# Editing a minibinder against a bacterial nucleotidyltransferase

The starting design is a 72-residue helical minibinder that lays its third helix across a bacterial nucleotidyltransferase family protein, with the second and fourth helices touching at either side. All structures here are computed, and each edit's effect is inferred from a predicted interface score, not measured.

Target sequence: MNFELVLRSLIAEFDRLQIRCAAIGGFALGVLGAPRQTMDLDFLVHRDDLTKLDGALTGLGYRRIVRTENVSQYRHDNEVWGSVDFIHAFRKISLAMLQRAKSYPAFGGAQSVKAVEPEDVIGLKVQAMSNDPARKSQELSDIERLAARYGAKLDWDRVQEFYDLFGLGEEAKKLKDRFGHAQ

Starting design: MEKERKREERKKAVRKMMENLDNKEKFIKLFTLFARDYNTAIIQKLGQSLFEAYLDGDKEGARKVLEEILRQ

Predicted starting complex, target first:
């Protein structure tokens, strides 16, 4: 997948159609300044914008291969365009993540990409880490890189809240002790 | 086949979660074990939706997400 090409095209359509969405997952790490290699392009999208989203993606040559109440998947026959996945936001937690989402410079400043906040990426990764011990090492590394990147700028109370939901409150205190004073 | 065995294991895990929607501690343990064993992008995304529904207290929504997972 050519992430820059795909994102430039998607962002242009999202802006033109006023589609409410924000990057999540491994790609969001890159946007937030903690990049690692990823094969996936994932977004949260407002449920009310799904019809506009479908028109935008099919207009770019994507086929919709999954649509449920909760998720959509789009695939392109040209592997340069790859696949794009969406989680539908209509519940309290994900709607709040969309509300807090901000635009960040990407690709050397050539574009602005909307992504969920660092605290929300951490929260999604705490959930993923709790769910998959085989991925625990990667998820923890991602969390630590974000914590190091943002330091005292993180809303550590929100980070604590996410960890507490999974019974990991002591791990959040350790993380804050290690990174909460960095700039 | 490996693919068919994994599908049956997923179905059993999802049924256990449905049976325990009213037991938060057990549901979270079952969800943790389920997430360990699934490996498709769609099921991973549905797992995030499942957890969001459950944390919001939307047990009917959680049941519907579990039904979507069963159909995968």

Along helix 3, the binder's Ile42, Lys45 and Leu46 meet the target's strands, while Phe51, Glu52 and Leu55 reach its helices. Each mutant is built on and compared with the template, the best design so far. Edits always refer to binder residues.

## Leu46Lys

Leu46, in helix 3, rests against the target's Val71. What happens with lysine there?

Result: The mutant ranks far worse, and the prediction cannot place it reliably. A charged tip is probably a poor replacement for leucine beside nonpolar valine.

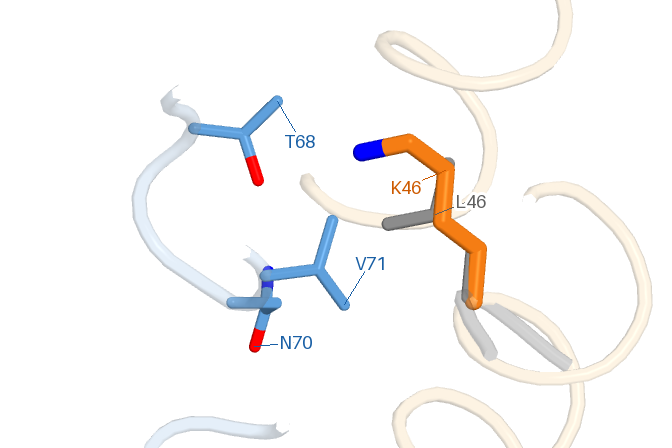
Leu46Lys, laid onto the earlier design's pose near the target's Thr68, Asn70 and Val71, with the old side chain gray, the new one orange and target residues blue. Only one of the repeated predictions is pictured each time, with dashes for its possible hydrogen bonds; the description keeps to bonds found in a majority of the models.

## Ala35Glu

Ala35, in helix 2, touches the target's Asn131. How does a longer, acidic side chain fare?

Result: The ranking hardly moves, so the template stays. Glu35 only grazes the target's Gln127, which the binder's Phe31 now also touches. The position seems to tolerate the charge without profiting from it.

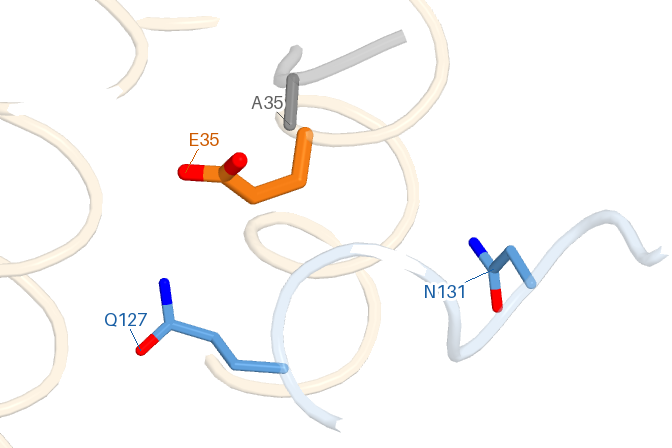
Ala35Glu beside the target's Gln127 and Asn131.

## Glu52Asp/Asp56Gln

In helix 3, Glu52 lies against the target's Arg91, Ile93 and Ser94, hydrogen bonding to the serine's side chain and backbone. Asp56 bonds to the backbone of the target's Lys92. What follows from shortening one acid and neutralizing the other?

Result: The pair is expected to hurt greatly. No dependable pose emerges, and this mutant cannot tell us how the loss divides between the edits.

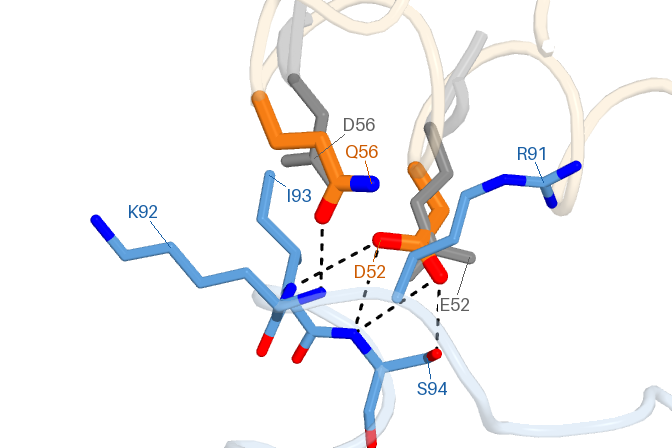
Glu52Asp/Asp56Gln with the target's Arg91, Lys92, Ile93 and Ser94.

## Ser49Gln

Ser49, midway along helix 3, touches the target's Asn70. What does glutamine's extra reach do?

Result: It is inferior by the score. Gln49 hydrogen bonds to the target's Asn70 and the backbones of Asn70 and His88, and touches Ile87. These gains do not explain the decline, though confining a long polar side chain may cost more than its bonds repay.

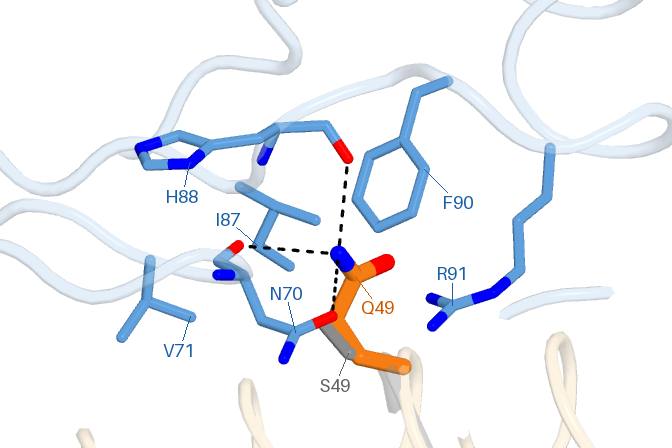
Ser49Gln among the target's Asn70, Ile87 and His88.

## Glu52Gln

Glu52 bonds to the target's Ser94 and lies against Arg91 and Ile93. How does an uncharged side chain of similar shape compare?

Result: The mutant ranks worse. Gln52 loses the hydrogen bonds and merely brushes these residues, along with the target's Leu124 and Gln127. Backbone NH groups at the start of a helix often favor a carboxylate, which may be what this site needs.

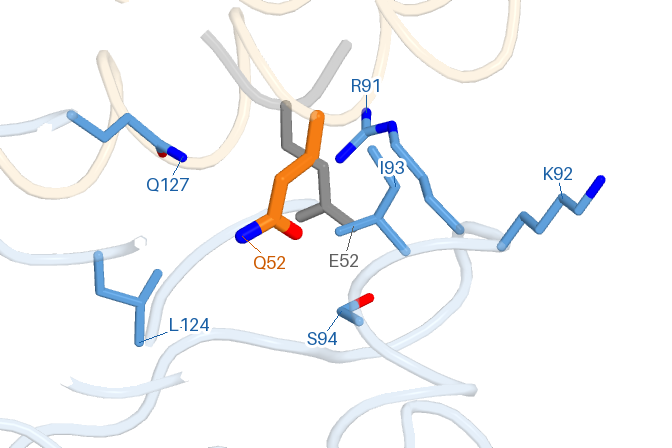
Glu52Gln near the target's Arg91, Ile93 and Ser94.

## Gln48Leu

Gln48, in helix 3, leans on the target's Ile87. What if it becomes leucine?

Result: This edit is expected to hurt. Leu48 touches the target's Leu124 instead of Ile87, while the binder's Phe31 and Phe51 pick up Phe166 and Leu165, respectively. Leaving Ile87 may matter; being hydrophobic is apparently not enough.

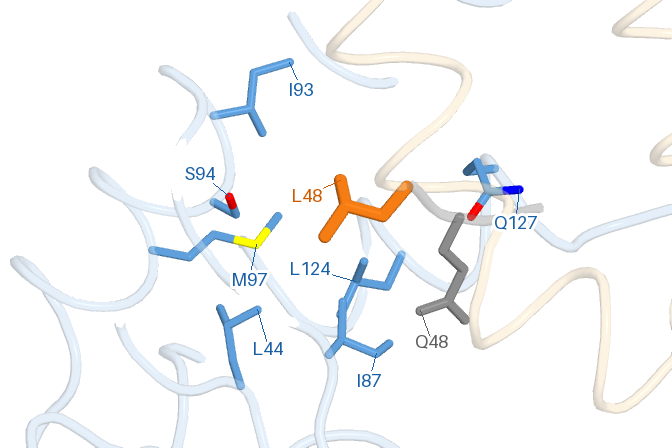
Gln48Leu with the target's Ile87, Leu124 and Gln127.

## Arg71Glu

The binder's Arg71, near the end of helix 4, has no lasting contact with the target. What does reversing its charge do?

Result: The mutant ranks better and becomes the template. Glu71 also stays clear of the target, so contacts offer no explanation. An effect on overall charge or on the binder's own helix is possible.

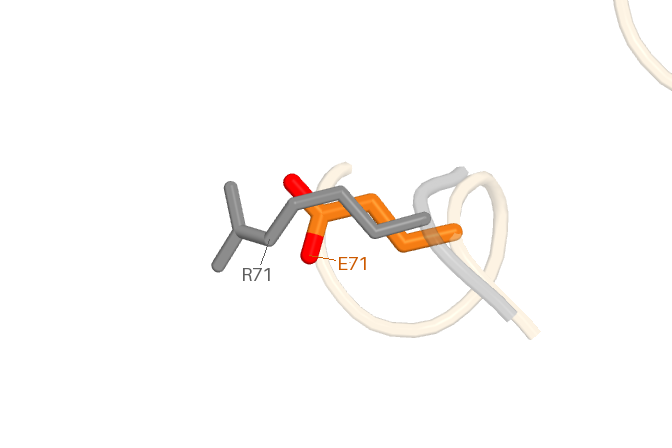
Arg71Glu, with no target residue close enough to draw.

## Lys45Arg

Lys45, in helix 3, forms salt bridges with the target's Asp42 and Asp85 and lies against Ile87. How does the other strongly basic side chain perform?

Result: Arginine is inferior by the score. It keeps the target's Asp42 and Ile87 but loses Asp85. Lysine's compact charged tip probably fits between the acids more easily than a broad, flat guanidinium group.

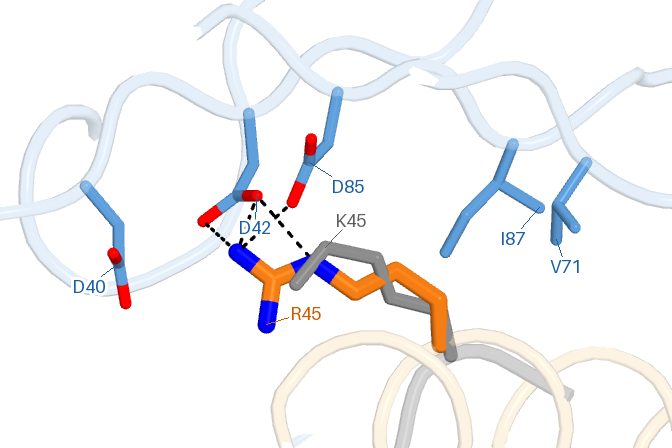
Lys45Arg facing the target's Asp42, Asp85 and Ile87.

## Thr32Ser/Gln48Ile

In the current template, Thr32 of helix 2 bonds to the backbone of the target's Ser130 and touches Pro133, while Gln48 meets Ile87 and Leu124. How do serine and isoleucine fare together?

Result: The combination is superior by the score, and both edits enter the template. Ser32 only skims the target's Ser130, Asn131 and Pro133, and the binder's Leu55 leaves Ile93. Ile48 holds both Ile87 and Leu124, which leucine did not. Its shape may suit this nonpolar patch, but neither edit is tested alone, so the credit belongs to the pair.

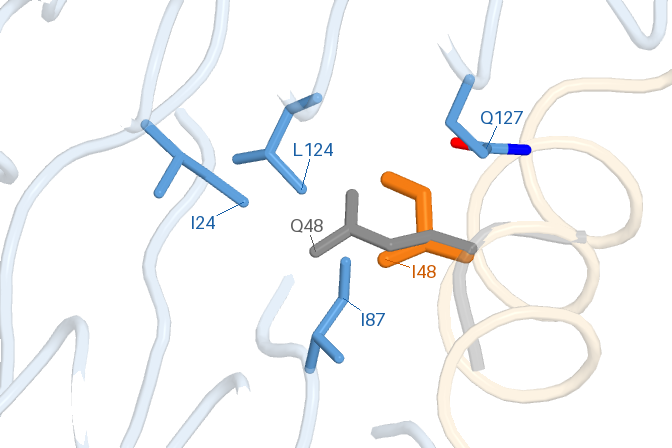
Gln48Ile with the target's Ile24, Ile87, Leu124 and Gln127.

## Ser32Tyr/Gly61Gln

Ser32 is in faint contact with the target's Ser130, Asn131 and Pro133, and Gly61, in helix 4, with Arg91. What comes of enlarging both?

Result: The mutant ranks worse. Tyr32 settles against the target's Ser130 and Pro133, and Gln61 hydrogen bonds to Arg91. The added contacts do not account for the drop, and either edit could be responsible.

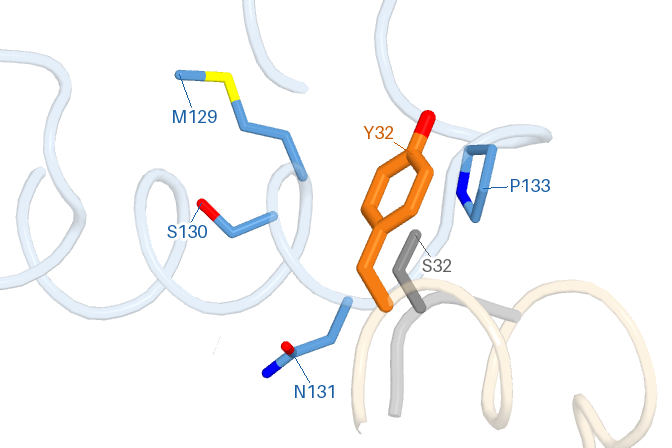
Ser32Tyr beside the target's Ser130, Asn131 and Pro133.

## Glu52Asp

Glu52 still touches the target's Arg91 and Ile93 and bonds to Ser94. What does shortening it do, alone and on this template?

Result: The edit is expected to help and is carried forward. Asp52 keeps the Ser94 bonds and adds one to the backbone of the target's Ile93. The binder's Gly47 gains a backbone hydrogen bond to Gln127 and Asp56 a salt bridge with Lys92, although Lys45 sits less snugly against Asp42. The shorter acid probably caps the target helix more closely while keeping the charge that glutamine lacked.

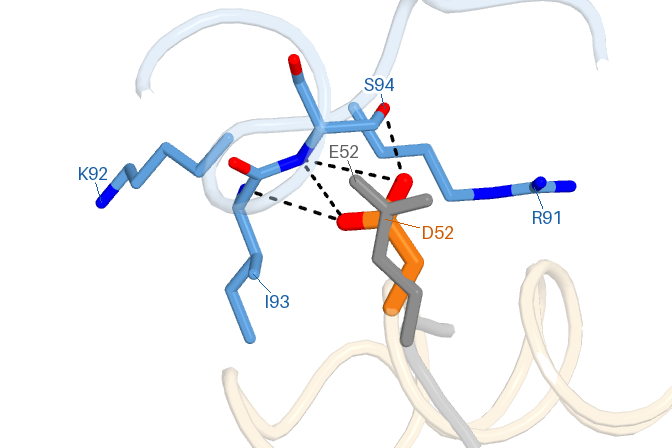
Glu52Asp with the target's Arg91, Lys92, Ile93 and Ser94.

## Asp56Gln

Asp56 now forms a salt bridge with the target's Lys92. What is the effect of a neutral amide?

Result: The mutant ranks about level, and the template is unchanged. Gln56 lies against the target's Lys92 and Ile93, so the salt bridge appears dispensable. Asp52 and Gln56 together fared far worse in the starting design, which suggests that their effect depends on the other edits now present.

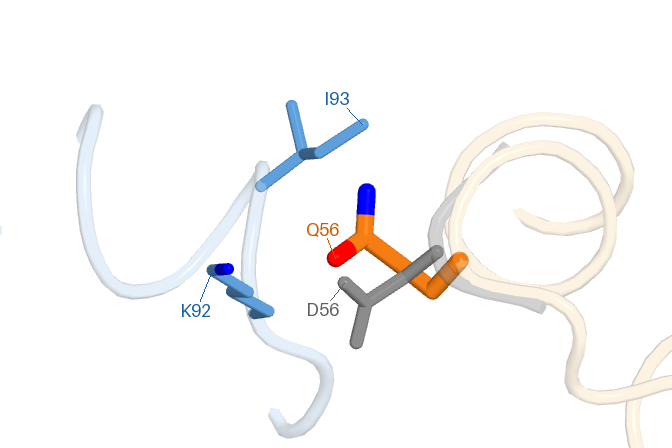
Asp56Gln beside the target's Lys92 and Ile93.

## Val65Thr

Val65, in helix 4, just reaches the target's Asn70 and Arg91. What happens when a hydroxyl replaces a methyl group?

Result: The score is essentially unmoved, and valine stays. Thr65 hydrogen bonds to the target's Asn70. The binder's Asp58 gains a salt bridge with Arg91 as Asp56 loses its bridge with Lys92, so the changes may cancel.

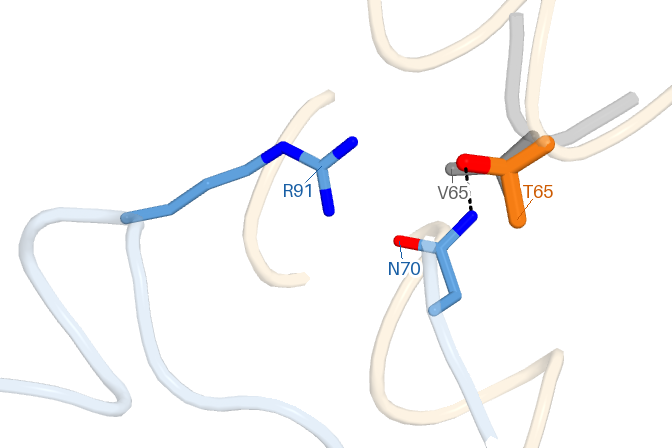
Val65Thr near the target's Asn70 and Arg91.

## Ala53Ile

Ala53, in helix 3, sits against the target's Arg91. How does a larger, branched side chain do?

Result: It is far inferior by the score, with no trustworthy placement on the target. Isoleucine likely crowds a spot where the helix needs to approach closely.

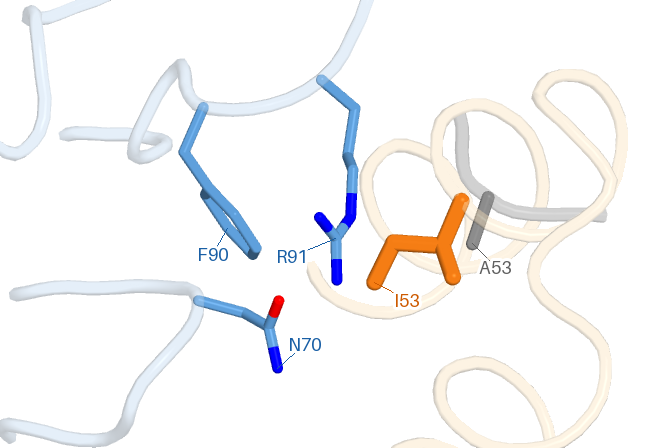
Ala53Ile with the target's Asn70, Phe90 and Arg91.

## Ile42Leu/Leu55Ile

Toward opposite ends of helix 3, Ile42 touches the target's Val71 and Gln73, and Leu55 its Leu165 and Phe166. What if each becomes its isomer?

Result: The mutant ranks far worse. Leu42 loses the target's Val71, and Ile55 trades Phe166 for Ile93. The binder's Lys24 and Asn39 also lose hydrogen bonds to the Leu165 backbone and Asp132, respectively. Altered branching may shift how the binder sits, but the edits cannot be judged separately.

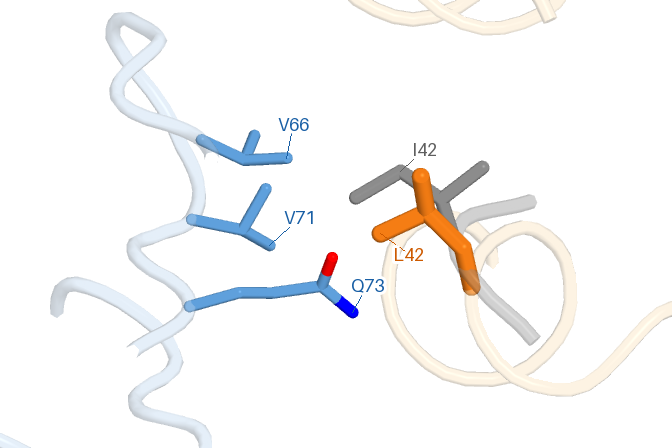
Ile42Leu against the target's Val66, Val71 and Gln73.

## Ser32Asn

Ser32 lightly brushes the target's Ser130, Asn131 and Pro133. How does asparagine compare?

Result: This edit is expected to hurt badly. Asn32 touches and hydrogen bonds to the target's Ser130, and the binder's Leu55 regains Ile93, so contacts leave the loss unexplained. Together with the tyrosine mutant, it hints that this position prefers a small side chain.

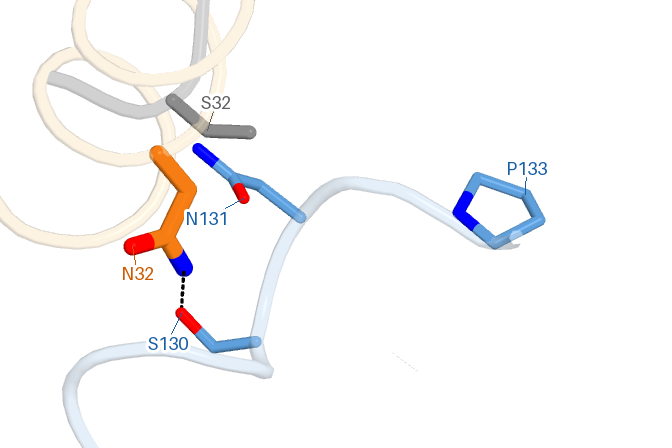
Ser32Asn near the target's Ser130, Asn131 and Pro133.

## Phe31Ala

Phe31, in helix 2, rests on the target's Asn131. What follows from removing its ring?

Result: The mutant is inferior by the score. Ala31 makes no persistent contact. Despite some gains elsewhere, the binder's Lys24 and Asn39 lose their hydrogen bonds and Ile42 leaves the target's Gln73. The ring may help position neighboring parts of the binder.

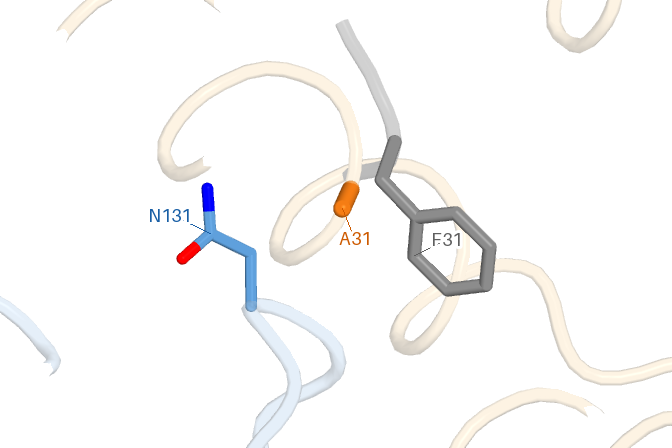
Phe31Ala opposite the target's Asn131.

## Ile28Leu/Asp56Gln

Ile28, in helix 2, touches the target's Phe166, and Asp56 pairs with Lys92. How do leucine and glutamine fare together?

Result: They rank about the same as the template and are not adopted. Leu28 keeps the target's Phe166, and Gln56 again meets Lys92 and Ile93, while the binder's Gly47 loses its bond to Gln127. As Asp56Gln alone is also neutral, position 28 seems to accept either isomer.

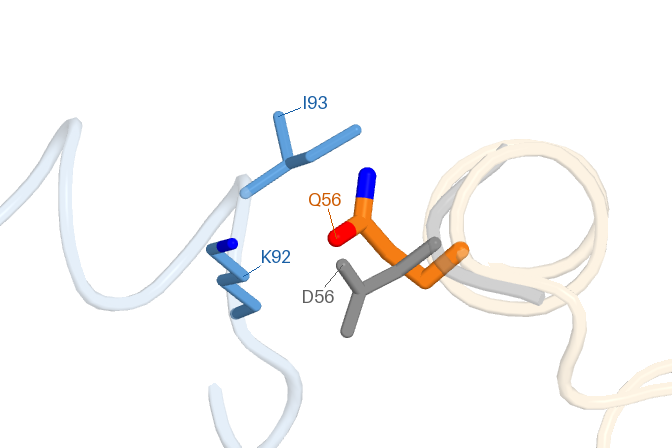
Asp56Gln with the target's Lys92 and Ile93.

## The final design

The best design carries Thr32Ser/Gln48Ile/Glu52Asp/Arg71Glu. It ranks far better than the start, and its interface is predicted with confidence.

Final sequence: MEKERKREERKKAVRKMMENLDNKEKFIKLFSLFARDYNTAIIQKLGISLFDAYLDGDKEGARKVLEEILEQ

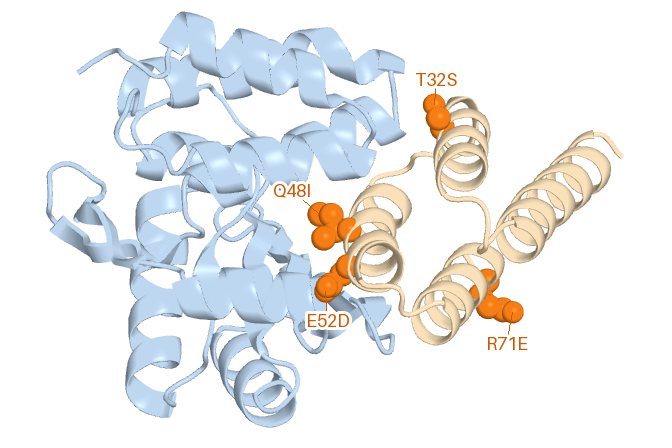
The final complex, with the target pale blue, the binder pale orange and the side chains that differ from the start as orange spheres.

## What this target wants

The predictions favor an interface carried by helix 3. They prefer an acid at binder position 52, here aspartate, against the target's Ile93 and Ser94, and lysine at 45 between Asp42 and Asp85. Leucine at 46 suits the target's Val71. Ile42 and Leu55 are favored as a pair, as are Ile48, bridging the target's Ile87 and Leu124, and Ser32. Phenylalanine is preferred at 31, and glutamate over arginine at 71 for reasons the contacts do not reveal.

The predictions disfavor lysine at 46, a neutral amide at 52 and extra bulk at 49, 53 and probably 32. Positions 28, 35, 56 and 65 tolerate the substitutions tried, although 56 may depend on its context. An added hydrogen bond alone is a poor guide to predicted binding on this surface.